Substitutions in a nanobody against bleomycin resistance protein

The target, bleomycin resistance protein from Rhodobacterales: MRLGRATPILRMFDEGKAREFYVDWLQFKVQFEHRFGANMPLYLGLVRDDLELHLSEHHGDTTPGTRVRLAVDGIHAFYDDIASRRYAFLRPGAPQKQEWGEWDLTLTDPFGNKLTFYENMQ

The starting nanobody, numbered sequentially along its chain: QVQLVESGGGSVQAGGSLRLSCAASGYTKSIKVMGWFRQAPGKEREGVAALYLALGSPYYADSVKGRFTVSLDNAKNTVYLQMNSLKPEDTALYYCAAQKKLSTSSESPEQNYYWGQGTQVTVSA

Modelled complex:
Amino acid sequence: MRLGRATPILRMFDEGKAREFYVDWLQFKVQFEHRFGANMPLYLGLVRDDLELHLSEHHGDTTPGTRVRLAVDGIHAFYDDIASRRYAFLRPGAPQKQEWGEWDLTLTDPFGNKLTFYENMQ
Amino acid sequence: QVQLVESGGGSVQAGGSLRLSCAASGYTKSIKVMGWFRQAPGKEREGVAALYLALGSPYYADSVKGRFTVSLDNAKNTVYLQMNSLKPEDTALYYCAAQKKLSTSSESPEQNYYWGQGTQVTVSA
């Protein structure tokens, strides 16, 4: 038996703002989407490379304003990639070197969720 | 192929309760969402309650929140809708729905379900 990767569920409050941040800027692809009826909350499955994240409009699925740590191979190239595109509400700072032996970069999405991308040195 | 069999509809006075059942059979392993829609005469069909089976999270339309409870008996592949404090505006044909596939196209959720035949709920004043 072997445990695998986690799939975080993050809270979203607005489909348009979510797509602008995660799809248009960060270049995630929508793997699937689901709304039970037109009057019901939306659930999105997002993927980029091996990273999968879900977003939910339903208050019972997750708590807003959480932080997730996301491993990256090539964090400086990732920074160059997202910095090459414009997002109206945030300009990312360059990866920061940490005393723990990692580079990291934190983005805050429109809903207060914090995405800490990190890469261990060496 | 999934088949859905609904039961539990009927007539009740306002303030009363009914419990709807929907038994699923056939190839049910890939079903991730089950729930209930309703359609009153002259109105569009609307989602009422859904249960995301992997998460166990129930979702409700605002008009029924606090009065209706959706639940699952995993052993029987049966979803229930407990309807309490019924009102005349709850009168409708109630449909069980089970997810057929996840869609990558946005806004046709009804095309992505297996449907039961419907069971009538009538609430008199």
């Amino acid at each position: 038996m072997r445990l695998g990767r986690a799939t975080p569920i993050l809270r979203m409050f607005d489909e348009g703002k979510a797509r602008e941040f995660y799809v248009d800027w960060l270049q995630f692809k929508v793997q699937f989407e689901h709304r039970f009826g037109a009057n019901m909350p939306l659930y999105l499955g997002l993927v980029r490379d091996d990273l999968e994240l879900h977003l939910s409009e339903h208050h019972g699925d997750t708590t807003p304003g959480t932080r997730v740590r996301l491993a990256v191979d090539g964090i400086h190239a990732f920074y160059d990639d997202i910095a090459s595109r414009r997002y109206a509400f945030l300009r990312p700072g360059a990866p920061q070197k940490q005393e723990w032996g990692e580079w990291d970069l934190t983005l805050t999405d429109p809903f207060g969720n914090k995405l800490t991308f990190y890469e261990n040195m060496q | 192929q999934v088949q859905l069999v609904e039961s539990g509809g009927g007539s009740v006075q306002a303030g009363g309760s009914l419990r709807l059942s929907c038994a699923a059979s056939g190839y049910t392993k890939s079903i991730k969402v089950m729930g209930w829609f309703r359609q009153a005469p002259g109105k569009e069909r609307e989602g009422v309650a859904a249960l995301y089976l992997a998460l166990g999270s129930p979702y409700y339309a605002d008009s029924v929140k606090g009065r209706f409870t959706v639940s699952l008996d995993n052993a029987k592949n049966t979803v229930y809708l407990q309807m309490n404090s019924l009102k005349p505006e709850d009168t409708a044909l109630y449909y069980c729905a089970a997810q057929k596939k996840l869609s990558t196209s946005s806004e046709s959720p009804e095309q992505n379900y297996y449907w039961g035949q419907g069971t009538q709920v009538t609430v008199s004043a």

The site centered on a target strand carrying F32, E33 and H34 and the following loop through F36 and P41, with Y43, H58 and D61 nearby. The nanobody met it with all three CDRs and some framework. All structures and effects described here were predicted by computation and judged at the interface, with none measured.

Each mutant was compared with the parent, the best design up to that point. Substitutions are always in the nanobody.

Mutant 1. P58->D changed a CDR2 proline whose backbone hydrogen-bonded to target H58. Predicted affinity was about the same, and the starting design remained the parent. Aspartate kept the bond, as a main-chain contact can with many side chains. Elsewhere, nanobody Q99 replaced Y113 as a hydrogen-bond partner of target H34.

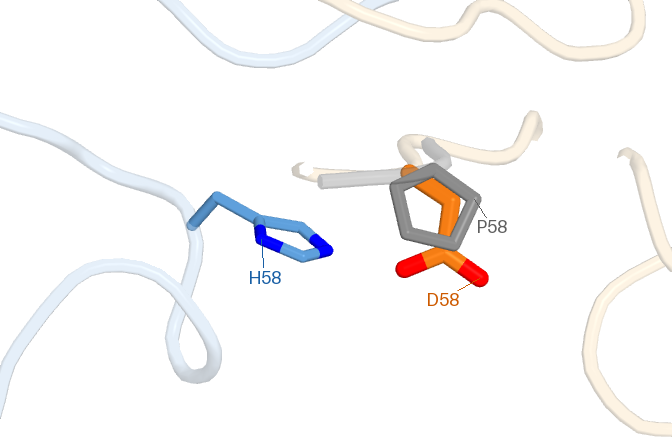
P58->D beside target H58, with the old side chain gray, the new one orange and target residues blue. These views use one predicted model apiece and draw its polar contacts as dashes; the text follows the consensus of the predictions, so the two can differ.

Mutant 2. In Y59->H/L102->F/S108->Y, the CDR2 tyrosine had packed against target P41, H58 and D61 and hydrogen-bonded to D61. In CDR3, L102 had rested on target F32, while S108 had no steady contact. Predicted affinity was higher, and this became the parent. The histidine kept the D61 bond and added packing on target Y43, F102 reached both F32 and H34, and Y108 covered target G37 and A38. Nanobody K65 also met target H59, and Q99 bonded to target H34. Broader aromatic packing probably helped, though no single substitution can be credited.

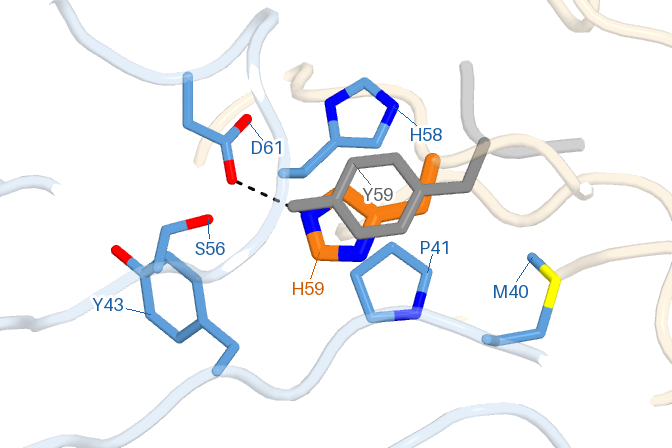
Y59->H among target P41, Y43, H58 and D61.

Mutant 3. G35->D replaced a CDR1 glycine that only grazed target F36. The mutant had lower predicted affinity and was set aside. Aspartate packed against target H34 and hydrogen-bonded to it, but the nanobody sat in a different pose. Making room for a charged side chain may have cost more than the bond returned.

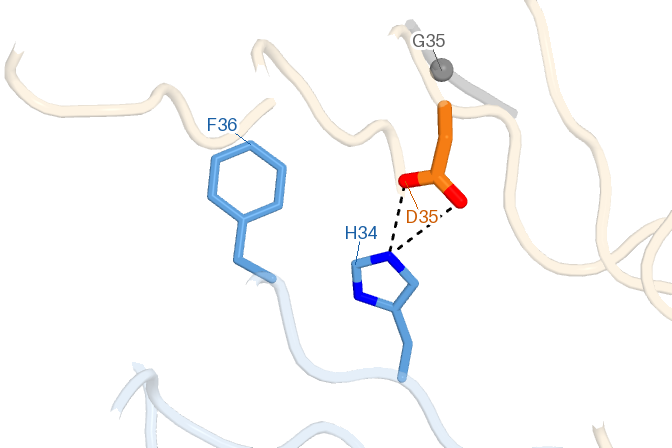
G35->D near target H34 and F36, with the old nanobody laid onto the new pose.

Mutant 4. L55->H/H59->D/S105->T altered a CDR2 leucine lying against target Y43, the histidine bonded to target D61, and a CDR3 serine whose backbone bonded to target E33. Predicted affinity was far lower, with no reliable binding pose, so the parent stayed. An aspartate facing D61 would bring like charges together, a plausible cause, although the other substitutions may have contributed.

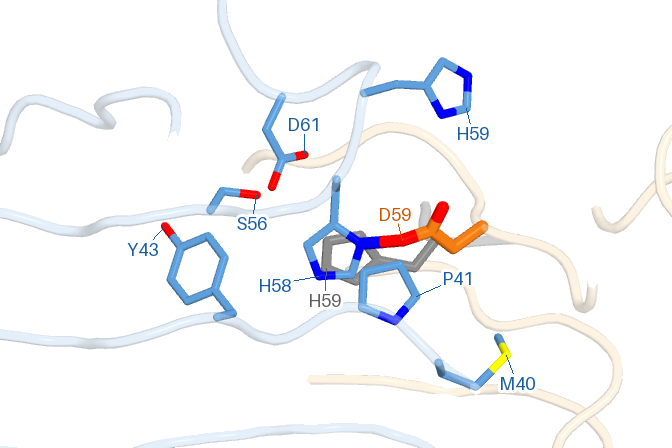
H59->D with target P41, Y43, H58 and D61.

Mutant 5. F102->S removed the CDR3 ring that lay against target F32 and H34. This alone left predicted affinity far lower, and it was not kept. The nanobody could no longer be placed with confidence. A small polar serine presumably cannot cover those two rings as phenylalanine did, or as leucine partly had.

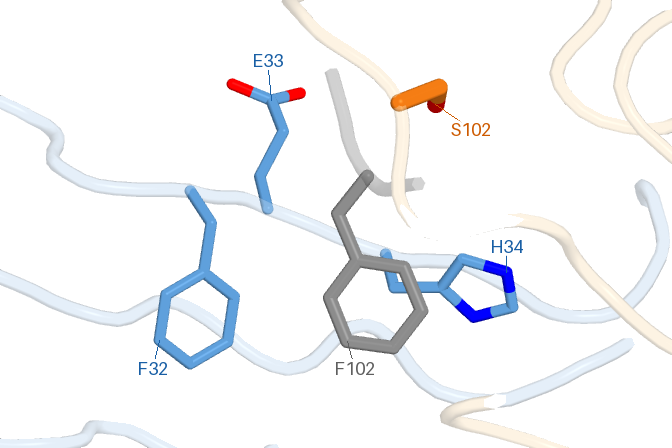
F102->S near target F32, E33 and H34, laid onto the parent's pose.

Mutant 6. V33->F/S106->T changed a CDR1 valine nestled against target H34 and F36 and a CDR3 serine with a backbone bond to target E33. The parent was retained, since predicted affinity was much lower and no convincing pose emerged. Phenylalanine may be too large for the valine's space, though a branched threonine could also have disturbed CDR3.

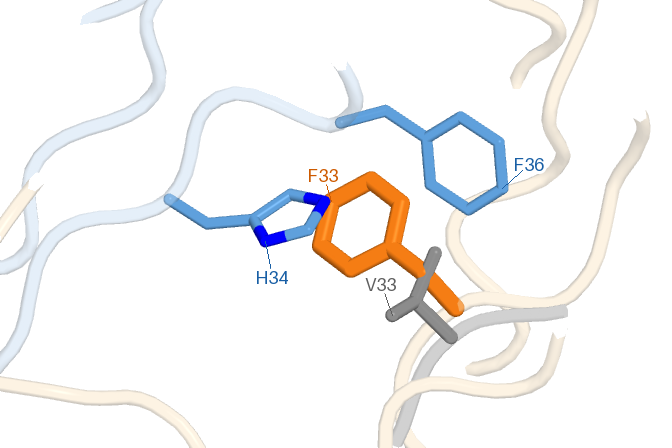
V33->F beside target H34 and F36.

Mutant 7. P58->Q/S103->T involved two main-chain contacts, from P58 to target H58 and from S103 to the backbone of target E33. The pair gave higher predicted affinity and became the parent. Both hydrogen bonds persisted, so the contacts do not explain the gain. Threonine favors extended backbones and might steady the pairing with the target strand.

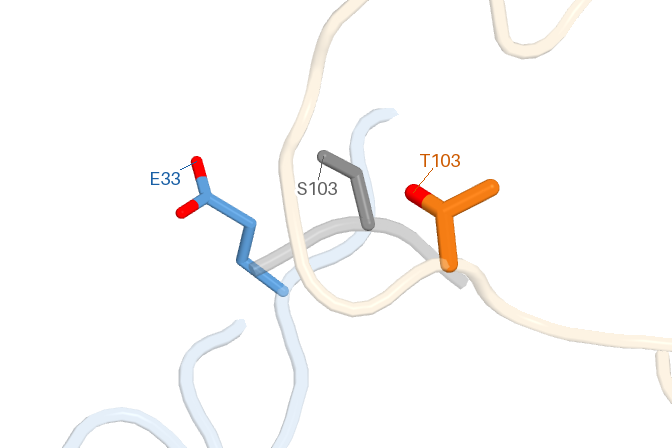
S103->T alongside target E33.

Mutant 8. In S57->N/Y113->I, the CDR2 serine had hydrogen-bonded to target D61, and the CDR3 tyrosine had packed on target F36 and bonded to its backbone. Predicted affinity came out lower, and neither substitution was kept. Asparagine preserved the D61 bond and added packing, whereas isoleucine made no lasting contact. Losing the tyrosine's ring and hydroxyl was the likelier cause.

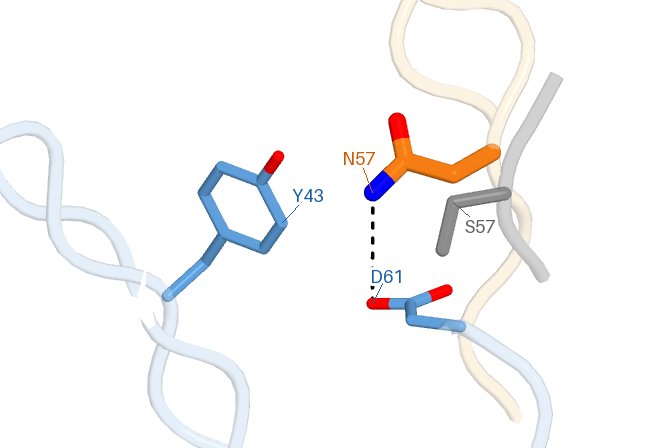
S57->N near target Y43 and D61.

Mutant 9. Q58->Y/T104->F/P109->Y put rings in place of the glutamine whose backbone bonded to target H58 and two CDR3 residues, T104 skimming target V30 through E33 and P109 skimming R35. Predicted affinity was essentially unchanged, as was the parent. Y58 kept the bond, F104 only brushed target Q31, and Y109 packed on target H34 and R35. Nanobody S106 lost its backbone bond to target E33, perhaps offsetting the new packing.

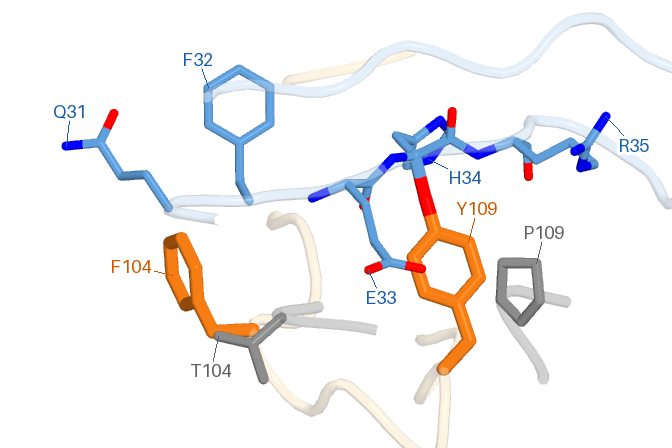
P109->Y and T104->F along target Q31 through R35, with the old nanobody laid onto the new pose.

Mutant 10. Y52->L/Q58->T/H59->Y/T104->G changed a CDR2 tyrosine that packed on and bonded to target H34, the neighboring residues bonded to target H58 and D61, and the lightly touching T104. Predicted affinity was far lower, without a dependable pose, and the mutant was dropped. Glycine may have loosened CDR3, or tyrosine may have fitted less well than histidine, but the four substitutions cannot be separated.

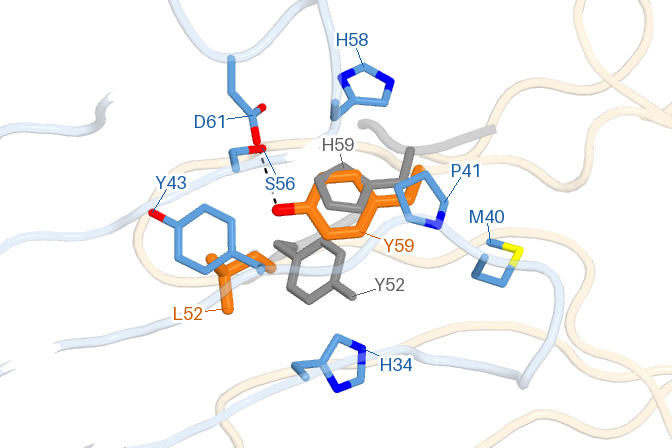
H59->Y and Y52->L with target H34, P41, Y43, H58 and D61.

Mutant 11. G35->Y/L55->S replaced the glycine near target F36 and the leucine against target Y43. With much lower predicted affinity and no settled pose, it did not displace the parent. Tyrosine probably crowded the glycine's position, while serine would give up nonpolar contact with Y43. Either could have been enough.

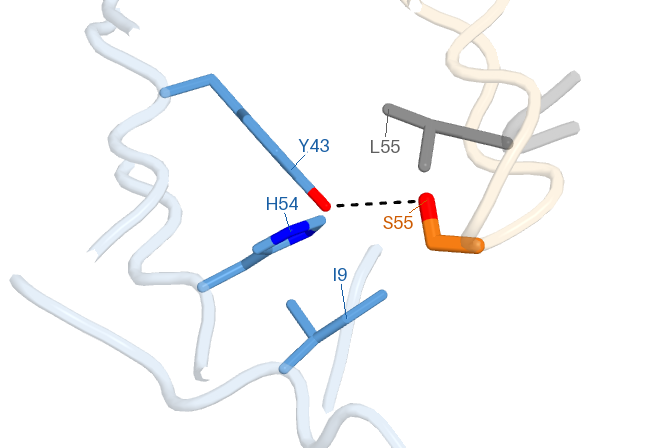
L55->S near target I9, Y43 and H54.

Mutant 12. A50->P changed a small CDR2 residue packed against target F36. Predicted affinity was far lower, so alanine stayed. Proline touched target F36 and M40, nanobody L55 reached target I9, and nanobody H59 bonded to target H58. However, that histidine lost its packing on target P41 and Y43, and Q58 lost its backbone bond. Proline likely distorted CDR2, displacing useful contacts farther along it.

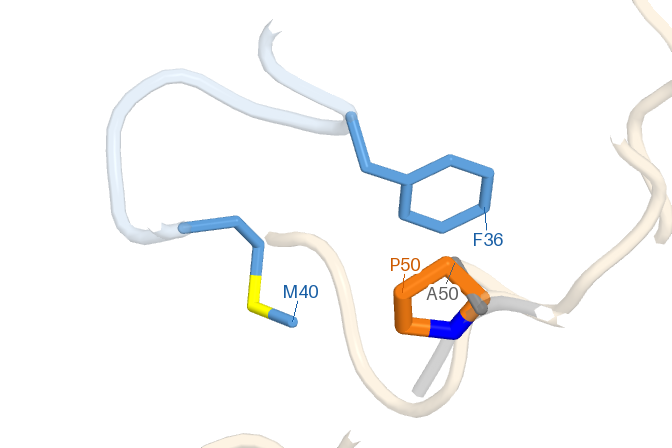
A50->P beside target F36 and M40.

Mutant 13. A54->S altered a CDR2 residue with no steady target contact. Higher predicted affinity made this the new parent. Serine made no steady contact either, so the interface offers no explanation, and any effect on loop shape is conjecture.

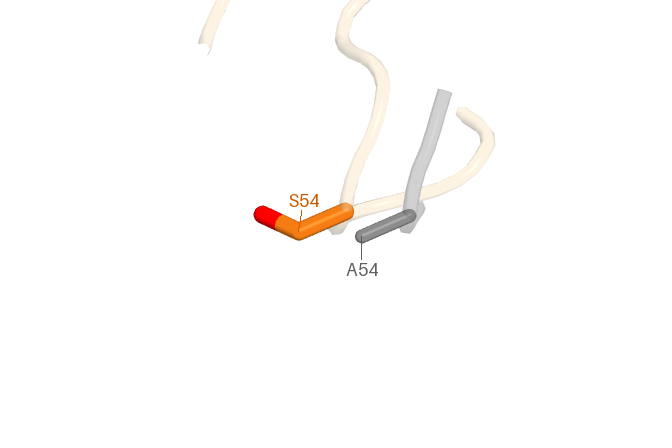
A54->S, with no target residue close enough to be drawn.

Mutant 14. L55->I/H59->F/E110->N changed the leucine on target Y43, the histidine bonded to target D61, and a CDR3 glutamate that brushed target F36 through A38. The mutant was discarded with far lower predicted affinity. Isoleucine still met Y43, and N110 had no steady contact. Phenylalanine kept the histidine's packing but could not hydrogen-bond to D61. Nanobody Y108 reached target R35, but the framework lost Y60's backbone bond to target H58 and K65's packing on target H59. Weakened anchoring around H58 and D61 seems a likely cause.

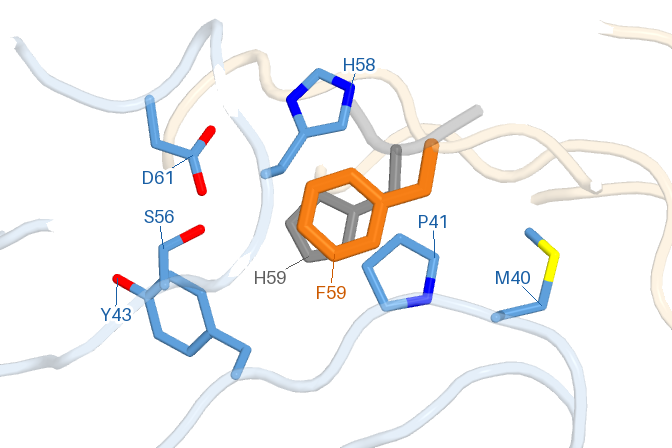
H59->F among target P41, Y43, H58 and D61.

Mutant 15. In Y52->L/L53->I/Q99->V/P109->H, both Y52 and Q99 of CDR3 had hydrogen-bonded to target H34, with Y52 also packing on it. L53 had no steady contact, and P109 grazed target H34 and R35. Predicted affinity was higher, and all four were carried forward. L52 packed on target H34 and Y43, V99 only brushed H34, and I53 and H109 stayed clear, while nanobody Y108 gained packing on target F36. Nonpolar contact apparently served H34 well without the two bonds. Y52->L, also present in mutant 10, was therefore tolerated in this setting.

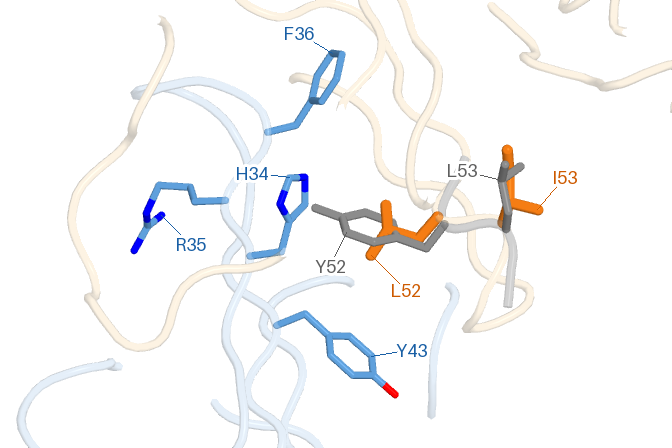
Y52->L and L53->I with target H34, R35, F36 and Y43.

Mutant 16. S54->A/L55->I/H59->Y/V99->A changed the noncontacting serine, the leucine now lying against target F32 and Y43, the histidine bonded to target D61, and the valine grazing target H34. Predicted affinity was much lower, and the parent stood. Neither alanine made steady contact, and isoleucine kept both partners. Tyrosine lost target P41 and the D61 bond, and nanobody Y60 again lost its bond to target H58. Tyrosine had bonded to D61 in the starting design, so its fit probably depended on its neighbors. L55->I, shared with mutant 14, and the reversal of A54->S may also have mattered.

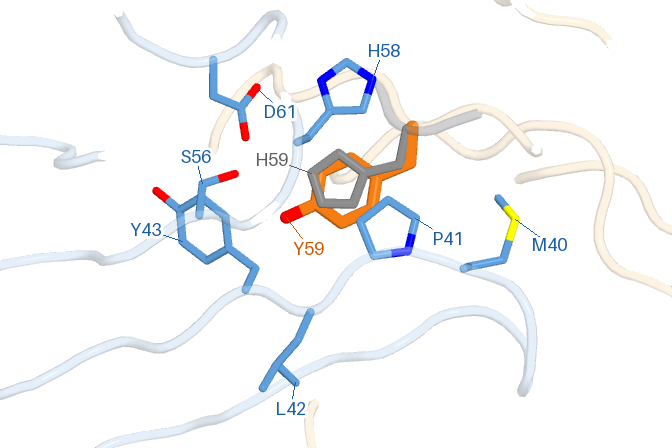
H59->Y among target P41, Y43, H58 and D61.

Mutant 17. G35->S/A50->R enlarged two small residues, the glycine grazing target F36 and the alanine packed against it. No trustworthy pose was found, and far lower predicted affinity left the parent in place. A long, charged arginine seems poorly suited to close quarters against a phenyl ring, and even serine may have been too large at position 35.

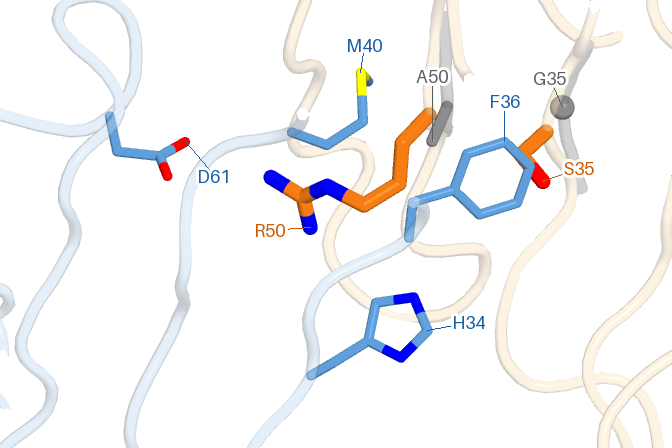
A50->R and G35->S near target H34, F36 and M40, laid onto the parent's pose.

Mutant 18. G35->L/F102->N replaced the same glycine and the ring covering target F32 and H34. Predicted affinity was far lower, the pose was uncertain, and the mutant was not kept. The result echoed mutant 5, where a polar residue at 102 sufficed for a large predicted loss, though leucine may have added crowding.

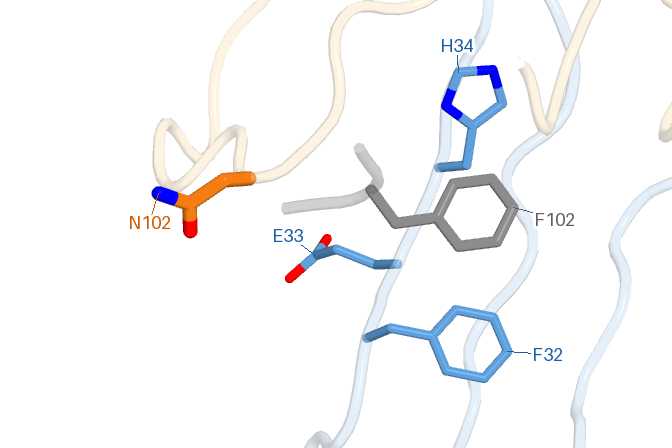
F102->N near target F32, E33 and H34, laid onto the parent's pose.

The best design overall was mutant 15, with a confidently modelled interface and far higher predicted affinity than the start. It carried Y52->L/L53->I/A54->S/P58->Q/Y59->H/Q99->V/L102->F/S103->T/S108->Y/P109->H.

Its sequence: QVQLVESGGGSVQAGGSLRLSCAASGYTKSIKVMGWFRQAPGKEREGVAALLISLGSQHYADSVKGRFTVSLDNAKNTVYLQMNSLKPEDTALYYCAAVKKFTTSSEYHEQNYYWGQGTQVTVSA

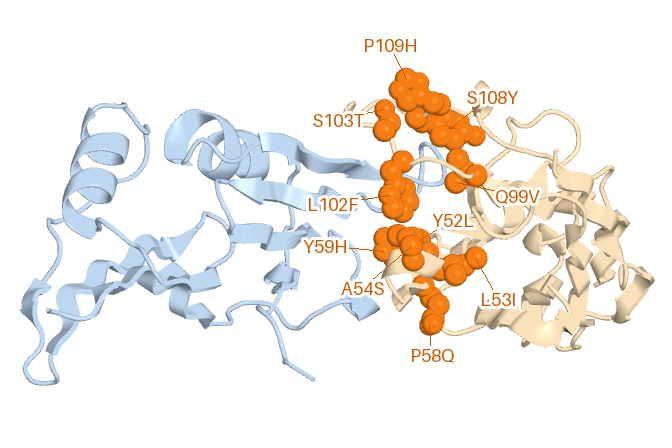
The final complex, target pale blue and nanobody pale orange, with side chains that differ from the start as orange spheres.

The predictions favored covering the target's exposed rings with well-fitted nonpolar side chains. Nanobody F102 lay on target F32 and H34, with L52 and L55 extending that surface to Y43. Target F36 was surrounded by nanobody V33, F37, A50, Y108 and Y113, where the models preferred glycine at nearby position 35, a small residue at 50, and tyrosine at 113.

Polar anchors flanked this core. Histidine at nanobody position 59 combined packing on target P41, Y43 and H58 with a bond to D61, which nanobody S57 also bonded. The backbones of nanobody residues 58 and 60 held target H58, with several side chains tolerated at 58. Those of T103, S105 and S106 held target E33, and S106 also bonded to target E15.

The predictions argued against small polar residues at 102, proline at 50, and side chains at 35. Less certainly, because other substitutions accompanied them, they disfavored bulk at 33, arginine at 50, and replacing L55 or the nanobody's H59. New contacts were no guarantee of a predicted gain when they came with a shifted pose or lost anchors.